# Nanobody substitutions against a branched-chain amino acid aminotransferase

The target is the branched-chain amino acid aminotransferase of an unclassified Candidatus Arthromitus, possibly just one domain of it: MEMEFKFKKFLFNGELISETEFKDYYEYHKKNVYEVIRIINSKILFLNDHISRLSNSILLMYGNKINLDDLIPNIEKVIQENEIFNGNIKIEFIFKDDKVNIYIYPISFYYPDTRFGVTSVTLNIERDNPYIKSYNYSLKKKMEKSIEDNGVYEVLLVNKDGLITEGSRSNIYFIKDDSFFTAPIHMVLNGVTRINVNKIIRNLGFNLFENAVHVDDIDKFDACFLTSTSSNVLSINRINDIQINSSENKYLNMVSSSFEKYLKKI

The starting nanobody, numbered sequentially rather than by an antibody scheme, is: EVQLVESGGGLVQPGGSLRLSCAASGYTLSDFAMGWYRQAPGKGREFVAAIFPGGGTNYADSVKGRFTISRDNSKNTVYLQMNSLRAEDTAVYYCAAIGLNGSVDSYWGQGTQVTVSS

Here is the predicted structure of the unmutated complex.
């Protein structure tokens, strides 16, 4: 999956290469793991969380043969060579024929207007391996088609038990009174933003329950929001036909403000 | 602390079967993916199979269709059923508990020897 973005250089197996050669070097394969890392003020956001998740994903997919000692210096090279002050970097490990190709390159990102929240629909899909951040081209296309066909920001995945697990590229939370609900870690990709938002929720003194919400219970909740690297804390004001006043919810706004305050101190 | 103890290794003829067990203590299965890895003499440790808390599985291409990973939550035990064994399956087999978030360490057993030889 290529993200068209103008940058100067990318890193391939530790070597800096001109952007003009990207298509000559890049080769997608189904057996892959990746991370998308946010850069704020030329600094790497949540670096340790990303490295740990990447290391575990590689271990669970390929095994323990990959030396990661140069990963952080290589990310910093890409930041420097592309003069990135604010932006996103994708790190991809692509496994083919007992070899691994490692790509580090800038990608584009988009922040939605958060004043009114975003819209979503549900989609009955259960991921085979939700715990690993791996690019599945056919699954991604199915989810993107649903987003396009319904004119929404995100799709919410629903498993065979009717439980809402996660978005296509985000984690999801529901709020009832001053309590927060999100799918248990065993049902979802444990997003790096989710990890840090959970700390904020607990530090503010709110209860956080790892219980997935059933699609039939959506209208029983006061608010709903997404977390992701690119969207921070993003309210959802509609799921299917159900309107939810999420962008005006007091507790959601307290969590969102605390997250933004943390980002400003980087 | 998580402790993992493998058992069930041994000598078996080509085409035979073995079932490895990994008994876990000091841990909640929902916090970990469980995996089997192997290391043949003179080679690095390679992935064999993993089972996730939700029951999803992942297998190395070299063992698909021959090996099955499973778990029994009541016994806090993970199994590797190895069928149609080949000489290249000879290795020390390690059980691992792999953390699902970035702050949780991975834990490894001490290994059990599997030898496939006539």
């Amino acid at each position: 999956m290529e993200m068209e973005f103008k940058f100067k250089k990318f890193l391939f197996n530790g070597e800096l290469i001109s952007e003009t050669e990207f298509k000559d070097y890049y080769e997608y394969h189904k057996k892959n793991v990746y991370e998308v890392i946010r850069i704020i003020n030329s600094k790497i956001l949540f670096l340790n969380d990303h490295i740990s998740r990447l290391s575990n994903s590689i271990l669970l997919m390929y095994g323990n043969k990959i030396n990661l000692d140069d990963l952080i210096p290589n990310i910093e090279k890409v930041i420097q060579e592309n003069e990135i002050f604010n932006g996103n970097i994708k790190i991809e490990f692509i496994f083919k024929d007992d070899k691994v190709n490692i790509y580090i390159y800038p990608i584009s990102f988009y922040y939605p207007d958060t004043r009114f929240g975003v819209t979503s629909v549900t989609l009955n899909i259960e991921r085979d391996n939700p715990y690993i951040k791996s690019y599945n081209y056919s699954l991604k296309k199915k989810m993107e088609k649903s987003i396009e066909d319904n004119g929404v920001y995100e799709v919410l995945l629903v498993n065979k038990d009717g439980l809402i697990t996660e978005g296509s590229r985000s984690n999801i939370y529901f709020i009832k009174d001053d309590s927060f609900f999100t799918a248990p870690i065993h049902m979802v990709l444990n997003g790096v933003t989710r990890i840090n938002v959970n700390k904020i929720i607990r530090n503010l003194g709110f209860n956080l329950f790892e219980n997935a919400v059933h699609v039939d219970d959506i209208d029983k909740f006061d608010a709903c929001f997404l977390t992701s690297t690119s969207s921070n804390v993003l309210s959802i004001n509609r799921i299917n036909d159900i309107q939810i006043n999420s962008s005006e919810n007091k507790y959601l706004n307290m969590v969102s403000s605390s997250f933004e305050k943390y980002l400003k101190k980087i | 602390e998580v402790q993992l103890v493998e058992s069930g290794g041994g000598l078996v003829q080509p085409g035979g079967s073995l079932r490895l067990s990994c008994a876990a203590s000091g841990y909640t299965l929902s916090d970990f993916a469980m995996g089997w890895y192997r290391q043949a003499p003179g080679k690095g440790r390679e992935f064999v199979a993993a089972i996730f808390p939700g029951g999803g599985t992942n297998y190395a291409d070299s063992v698909k269709g021959r090996f099955t990973i499973s778990r029994d939550n009541s016994k806090n035990t993970v199994y590797l059923q190895m069928n149609s064994l080949r000489a290249e399956d000879t290795a020390v087999y390690y059980c691992a508990a792999i953390g699902l978030n970035g702050s949780v360490d991975s834990y490894w057993g001490q290994g059990t020897q599997v030898t496939v030889s006539s």

Every structure and outcome here is a computer prediction, not a laboratory measurement.

1. The first mutant is Phe52Leu, in the binder's CDR2. Phe52 rests against the target's helical Leu60 and loop residues Asn129, Tyr131 and Ile132. The substitution is predicted to make the binder less potent than the start, which remains the working design. The mutant has no reliable docked position. Leucine is also hydrophobic, but probably cannot cover this patch as a broad, flat ring does.

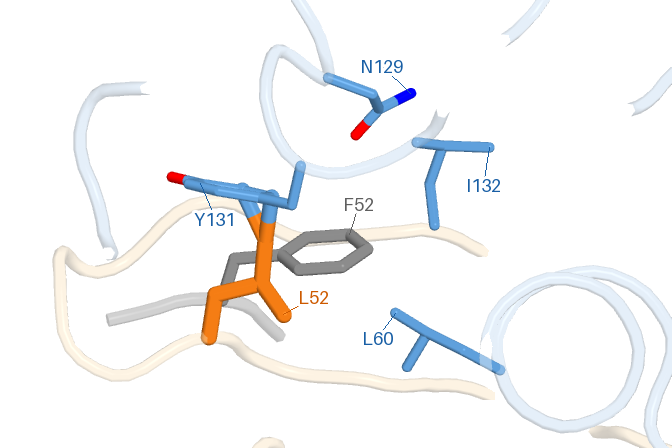
Phe52Leu beside target Leu60, Asn129, Tyr131 and Ile132, with the old side chain gray, the new one orange and target residues blue. The close-ups each come from a single predicted structure, whose polar contacts are dashed; the text follows the consensus of the predictions, so the two can differ.

2. Ile98Val/Val104Leu alters CDR3, where Ile98 contacts the target's Asn56, Leu59 and Leu60, and Val104 grazes its Asn56. Predicted affinity rises, and this mutant becomes the working design. Val98 keeps target Asn56 and Leu60 but lets go of Leu59, while Leu104 brushes Ser52 and Asn56. Binder Asn58 now meets target Met61, and the backbone of binder Leu100 hydrogen-bonds to target Asn190. The pair may seat CDR3 better, though neither substitution can be credited alone.

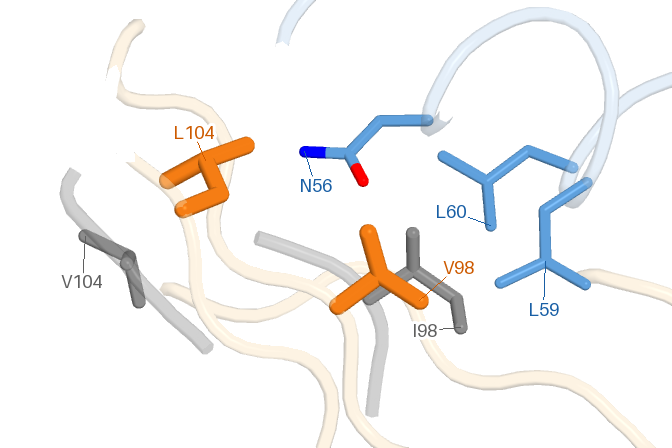
Ile98Val/Val104Leu with target Asn56, Leu59 and Leu60.

3. Phe52Ser replaces the ring lying against target Leu60, Tyr131 and Ile132. With serine in place, the binder is predicted to fall far short of the working design, and no trustworthy complex forms. A small polar side chain presumably leaves this hydrophobic patch even barer than leucine does.

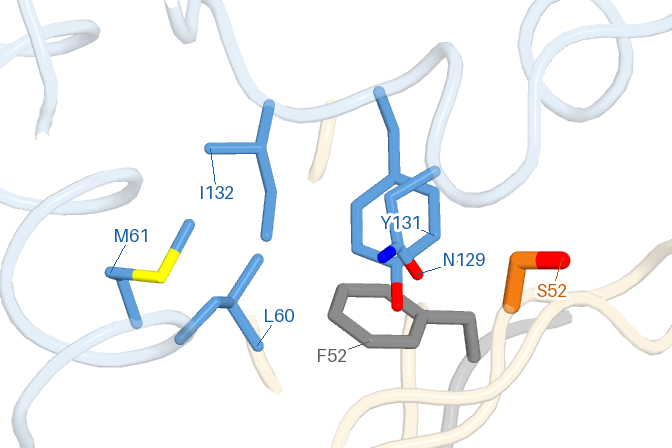
Phe52Ser with target Leu60, Met61, Asn129, Tyr131 and Ile132.

4. In Gly102Lys/Ser103Asn, both CDR3 residues begin with only faint contacts: Gly102 with target Ser52, Asn190 and Ile195, and Ser103 with target Asp49. Computed against the working design, the outcome is about flat for binding, and the pair is not kept. Lys102 lies near the target's like-charged Arg202, and Asn103 finds no lasting partner. Neither appears to add anything useful, although the possible repulsion carries no evident cost.

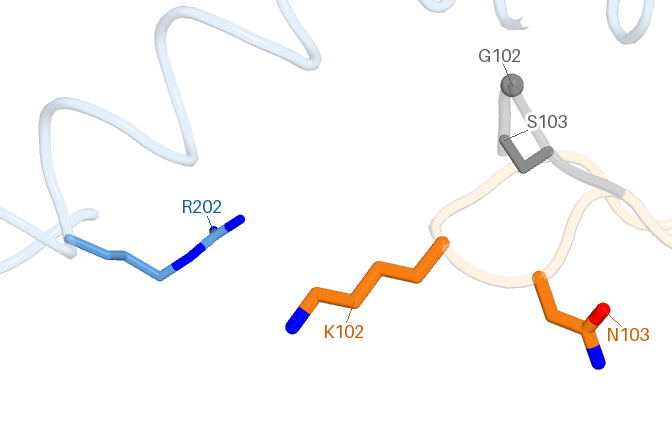
Gly102Lys/Ser103Asn with target Arg202, the old binder laid onto the new pose.

5. Ser106Gly removes a CDR3 side chain that just reaches target Leu59. It may render the binder far less potent than the working design, and the model cannot place the mutant with confidence. So light a contact does not explain the loss. Glycine might loosen the base of the loop.

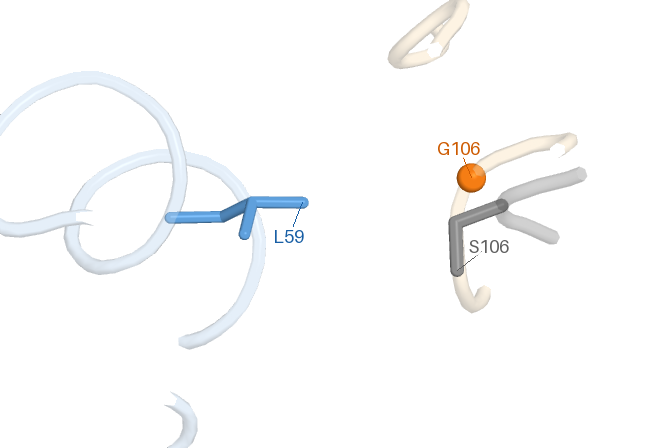
Ser106Gly beside target Leu59.

6. Asn58Tyr changes a CDR2 residue that hydrogen-bonds to the backbone of target Leu60 and Met61 and also leans on Met61. Predicted affinity falls steeply, so the working design stands. No dependable binding arrangement emerges. A compact amide suits exposed backbone groups, and the much longer tyrosine probably cannot reproduce its bonding geometry.

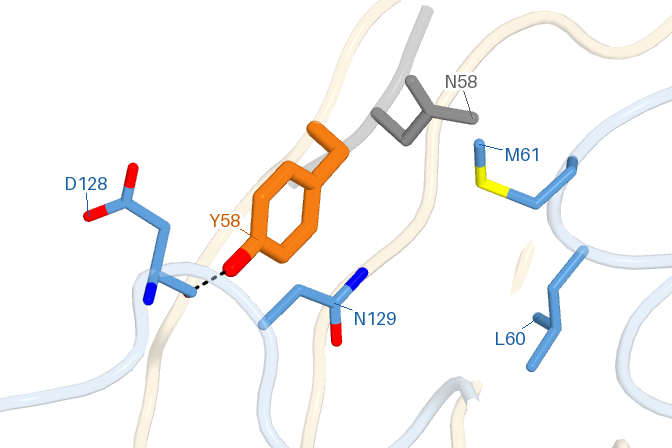
Asn58Tyr with target Leu60, Met61, Asp128 and Asn129.

7. Gly56Leu adds a side chain at a CDR2 position with no consistent target contact. With it in place, the modelled binder outbinds the working design and takes over that role. Leu56 lies against the target's Asn129 and Tyr131. It likely extends the buried surface along the same loop that binder Phe52 engages.

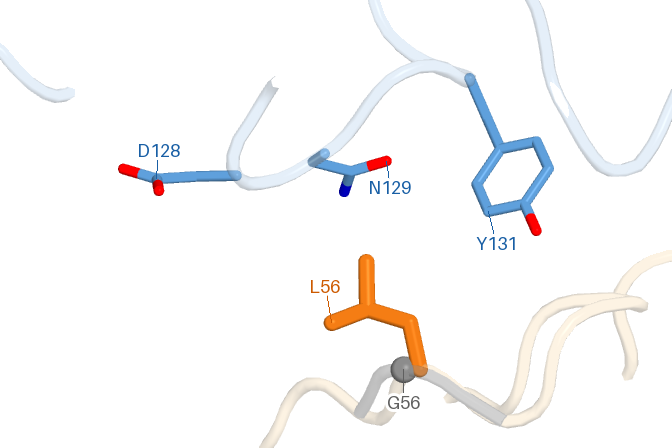
Gly56Leu with target Asp128, Asn129 and Tyr131.

8. Gly54Leu also adds a side chain in CDR2, where the Gly54 backbone hydrogen-bonds to target Tyr131. The computed outcome for binding is essentially level, and the substitution is not carried forward. Leu54 lacks that bond and only skims target Tyr131 and His186. Binder Leu104 gains target Arg53, but binder Phe47 loses Tyr62, Leu56 loses Tyr131, and Asp61 loses a salt bridge to target Lys31. The extra bulk seems to rearrange contacts without net benefit.

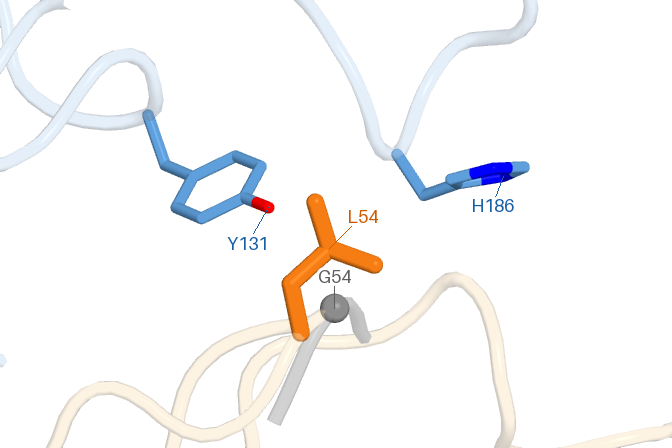
Gly54Leu with target Tyr131 and His186.

9. Asn58Ile/Asp105Gly replaces the asparagine bonded to the backbone of target Leu60 and Met61, along with a CDR3 aspartate that has no stable target contact. The pair is expected to make the binder much less potent than the working design, and its placement becomes uncertain. Isoleucine's side chain cannot hydrogen-bond, which fits the tyrosine result, but Gly105 may share the blame.

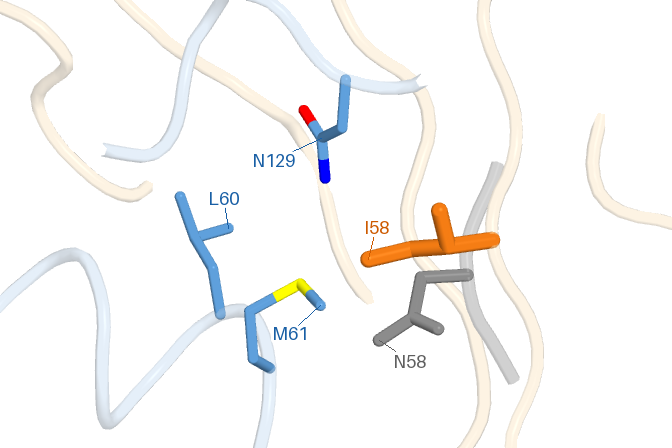
Asn58Ile with target Leu60, Met61 and Asn129.

10. Ala50Thr enlarges a CDR2 residue that lightly touches target Leu60. Predicted affinity holds roughly steady, so the working design retains alanine. Thr50 presses on Leu60 and hydrogen-bonds to its backbone. Meanwhile binder Phe47 loses contact with Leu60, and binder Asn58 loses its bond to that backbone. The new interactions apparently just replace existing ones.

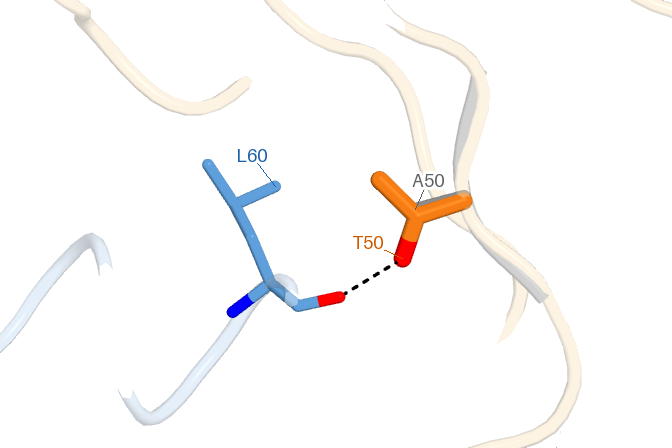
Ala50Thr beside target Leu60.

11. Leu100Gly/Leu104Ser shrinks two CDR3 residues. The Leu100 backbone bonds to target Asn190, while Leu104 rests on target Asp49 and Ser52 and bonds through its backbone to Asn56. In the prediction, the mutant underperforms the working design and is set aside. Gly100 merely grazes target Tyr131, and Ser104 only brushes Ser52 and Asn56. Target Tyr131 trades binder Gly54 and Leu56 for Ala33 and Gly99, and Gly99 gives up its bond to target Asn56. The leucines may brace the loop so that its backbone can bond, but their separate roles are unresolved.

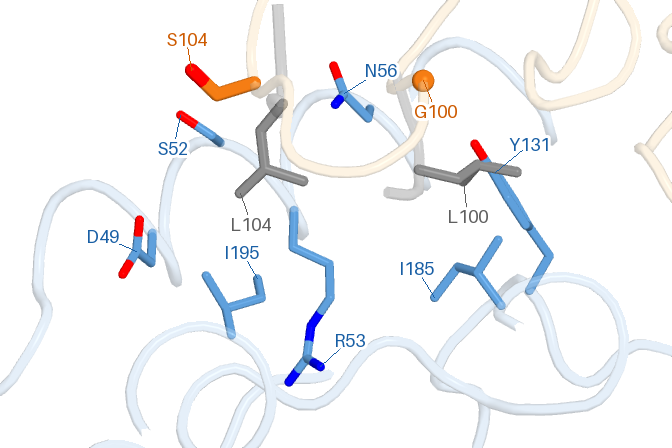
Leu100Gly/Leu104Ser with target Asp49, Ser52, Arg53, Asn56, Tyr131, Ile185 and Ile195.

12. Phe52Asn/Leu100Arg replaces the ring covering target Leu60, Tyr131 and Ile132, and the leucine whose backbone bonds to target Asn190. The computed outcome is strongly negative for binding relative to the working design, with no credible docking. Losing the ring could suffice, given the leucine and serine mutants at position 52, so the effect of Arg100 is unknown.

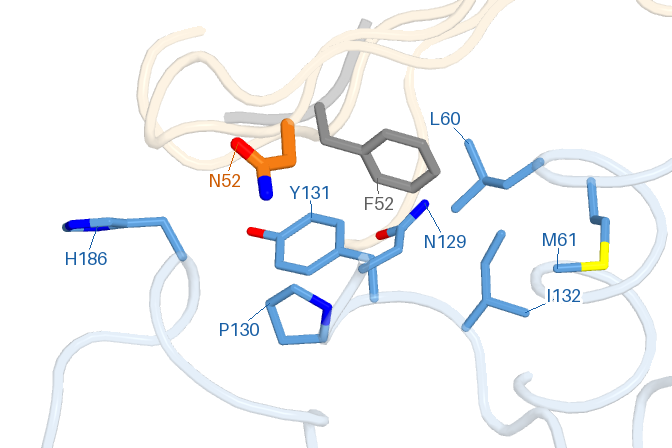
Phe52Asn with target Leu60, Met61, Asn129, Pro130, Tyr131, Ile132 and His186.

13. Ala33Pro/Gly99Thr changes a CDR1 alanine touching target Leu60 and a CDR3 glycine whose backbone bonds to target Asn56. The pair may render the binder far less potent than the working design, and the predicted complex is unreliable. Proline restricts the backbone, and threonine adds a branched side chain where there was none. Either could upset a close fit to the target's helix.

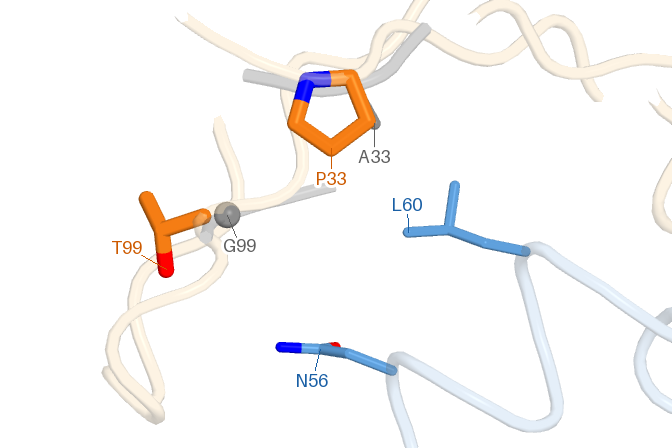
Ala33Pro/Gly99Thr with target Asn56 and Leu60.

14. Asn101Gly removes a CDR3 side chain that rests on target Ile185. Predicted affinity rises, and the mutant becomes the working design. The Gly101 backbone hydrogen-bonds to target Asn190, although binder Phe47 loses target Tyr62 and binder Leu56 loses Tyr131. Glycine's flexibility plausibly lets the loop turn toward Asn190.

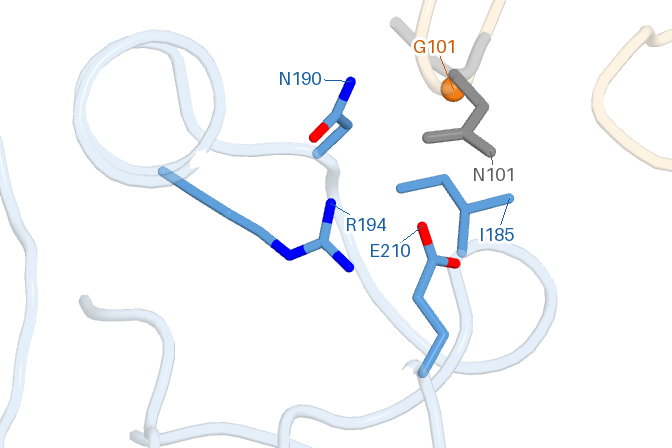
Asn101Gly with target Ile185, Asn190, Arg194 and Glu210.

15. Leu56Gly restores the original CDR2 residue, removing a leucine that now contacts target Asn129. The modelled binder falls far below the working design, so leucine stays. Gly56 makes no lasting contact. Binder Phe47 gains target Met61 and Tyr62, and Val98 gains Leu59, while Phe52 loses Met61 and Leu104 loses Asp49. Together with mutant 7, this suggests that leucine helps anchor CDR2 on the target's loop.

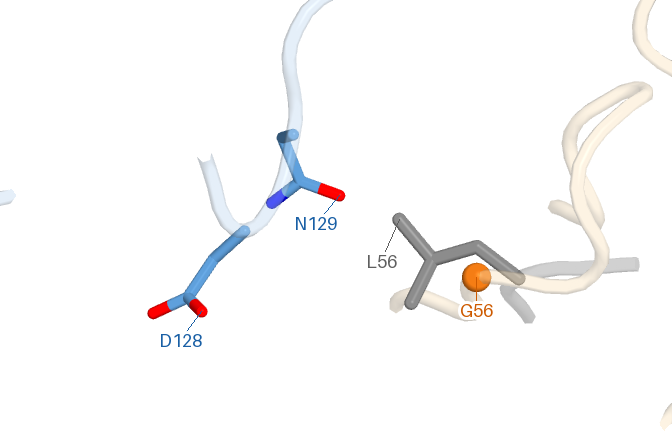
Leu56Gly with target Asp128 and Asn129.

The best design overall is mutant 14, carrying Gly56Leu/Ile98Val/Asn101Gly/Val104Leu. It has a confidently modelled interface and is predicted to bind far better than the start: EVQLVESGGGLVQPGGSLRLSCAASGYTLSDFAMGWYRQAPGKGREFVAAIFPGGLTNYADSVKGRFTISRDNSKNTVYLQMNSLRAEDTAVYYCAAVGLGGSLDSYWGQGTQVTVSS

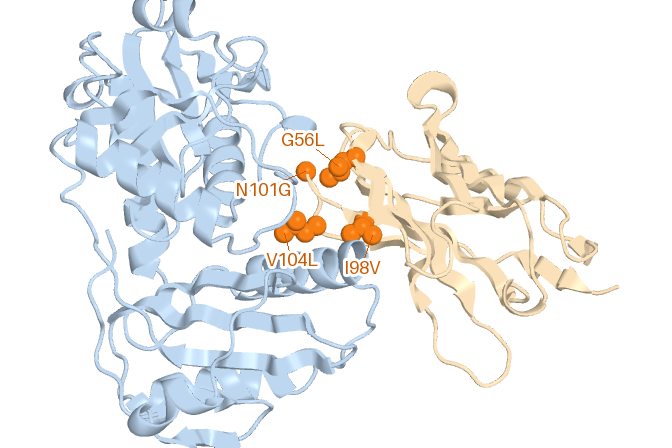
The whole final complex, with the target pale blue, the binder pale orange and side chains that differ from the start as orange spheres.

Against this target, the predictions favor a binder that covers the helix around Leu60 and the loop around Tyr131 together. On the binder, that calls for an aromatic ring at 52, a compact amide at 58 to bond to the backbone of target Leu60 and Met61, and leucine at 56 against target Asn129. Framework residues Tyr37, Phe47 and Trp108 add contacts around target Leu59 and Leu60, though none is varied here.

In CDR3, the predictions favor Val98 paired with Leu104 along the target's helix, and glycine at 101. Binder backbone groups at 99 and 104 bond to target Asn56, and those at 100 and 101 to target Asn190.

The changes to avoid are smaller or polar residues at binder position 52, tyrosine at 58, and glycine at 56 or 106. Also disfavored, though tested only as pairs, are Asn58Ile/Asp105Gly, Leu100Gly/Leu104Ser and Ala33Pro/Gly99Thr. The larger side chains tried at 50, 54, 102 and 103 bring no predicted gain.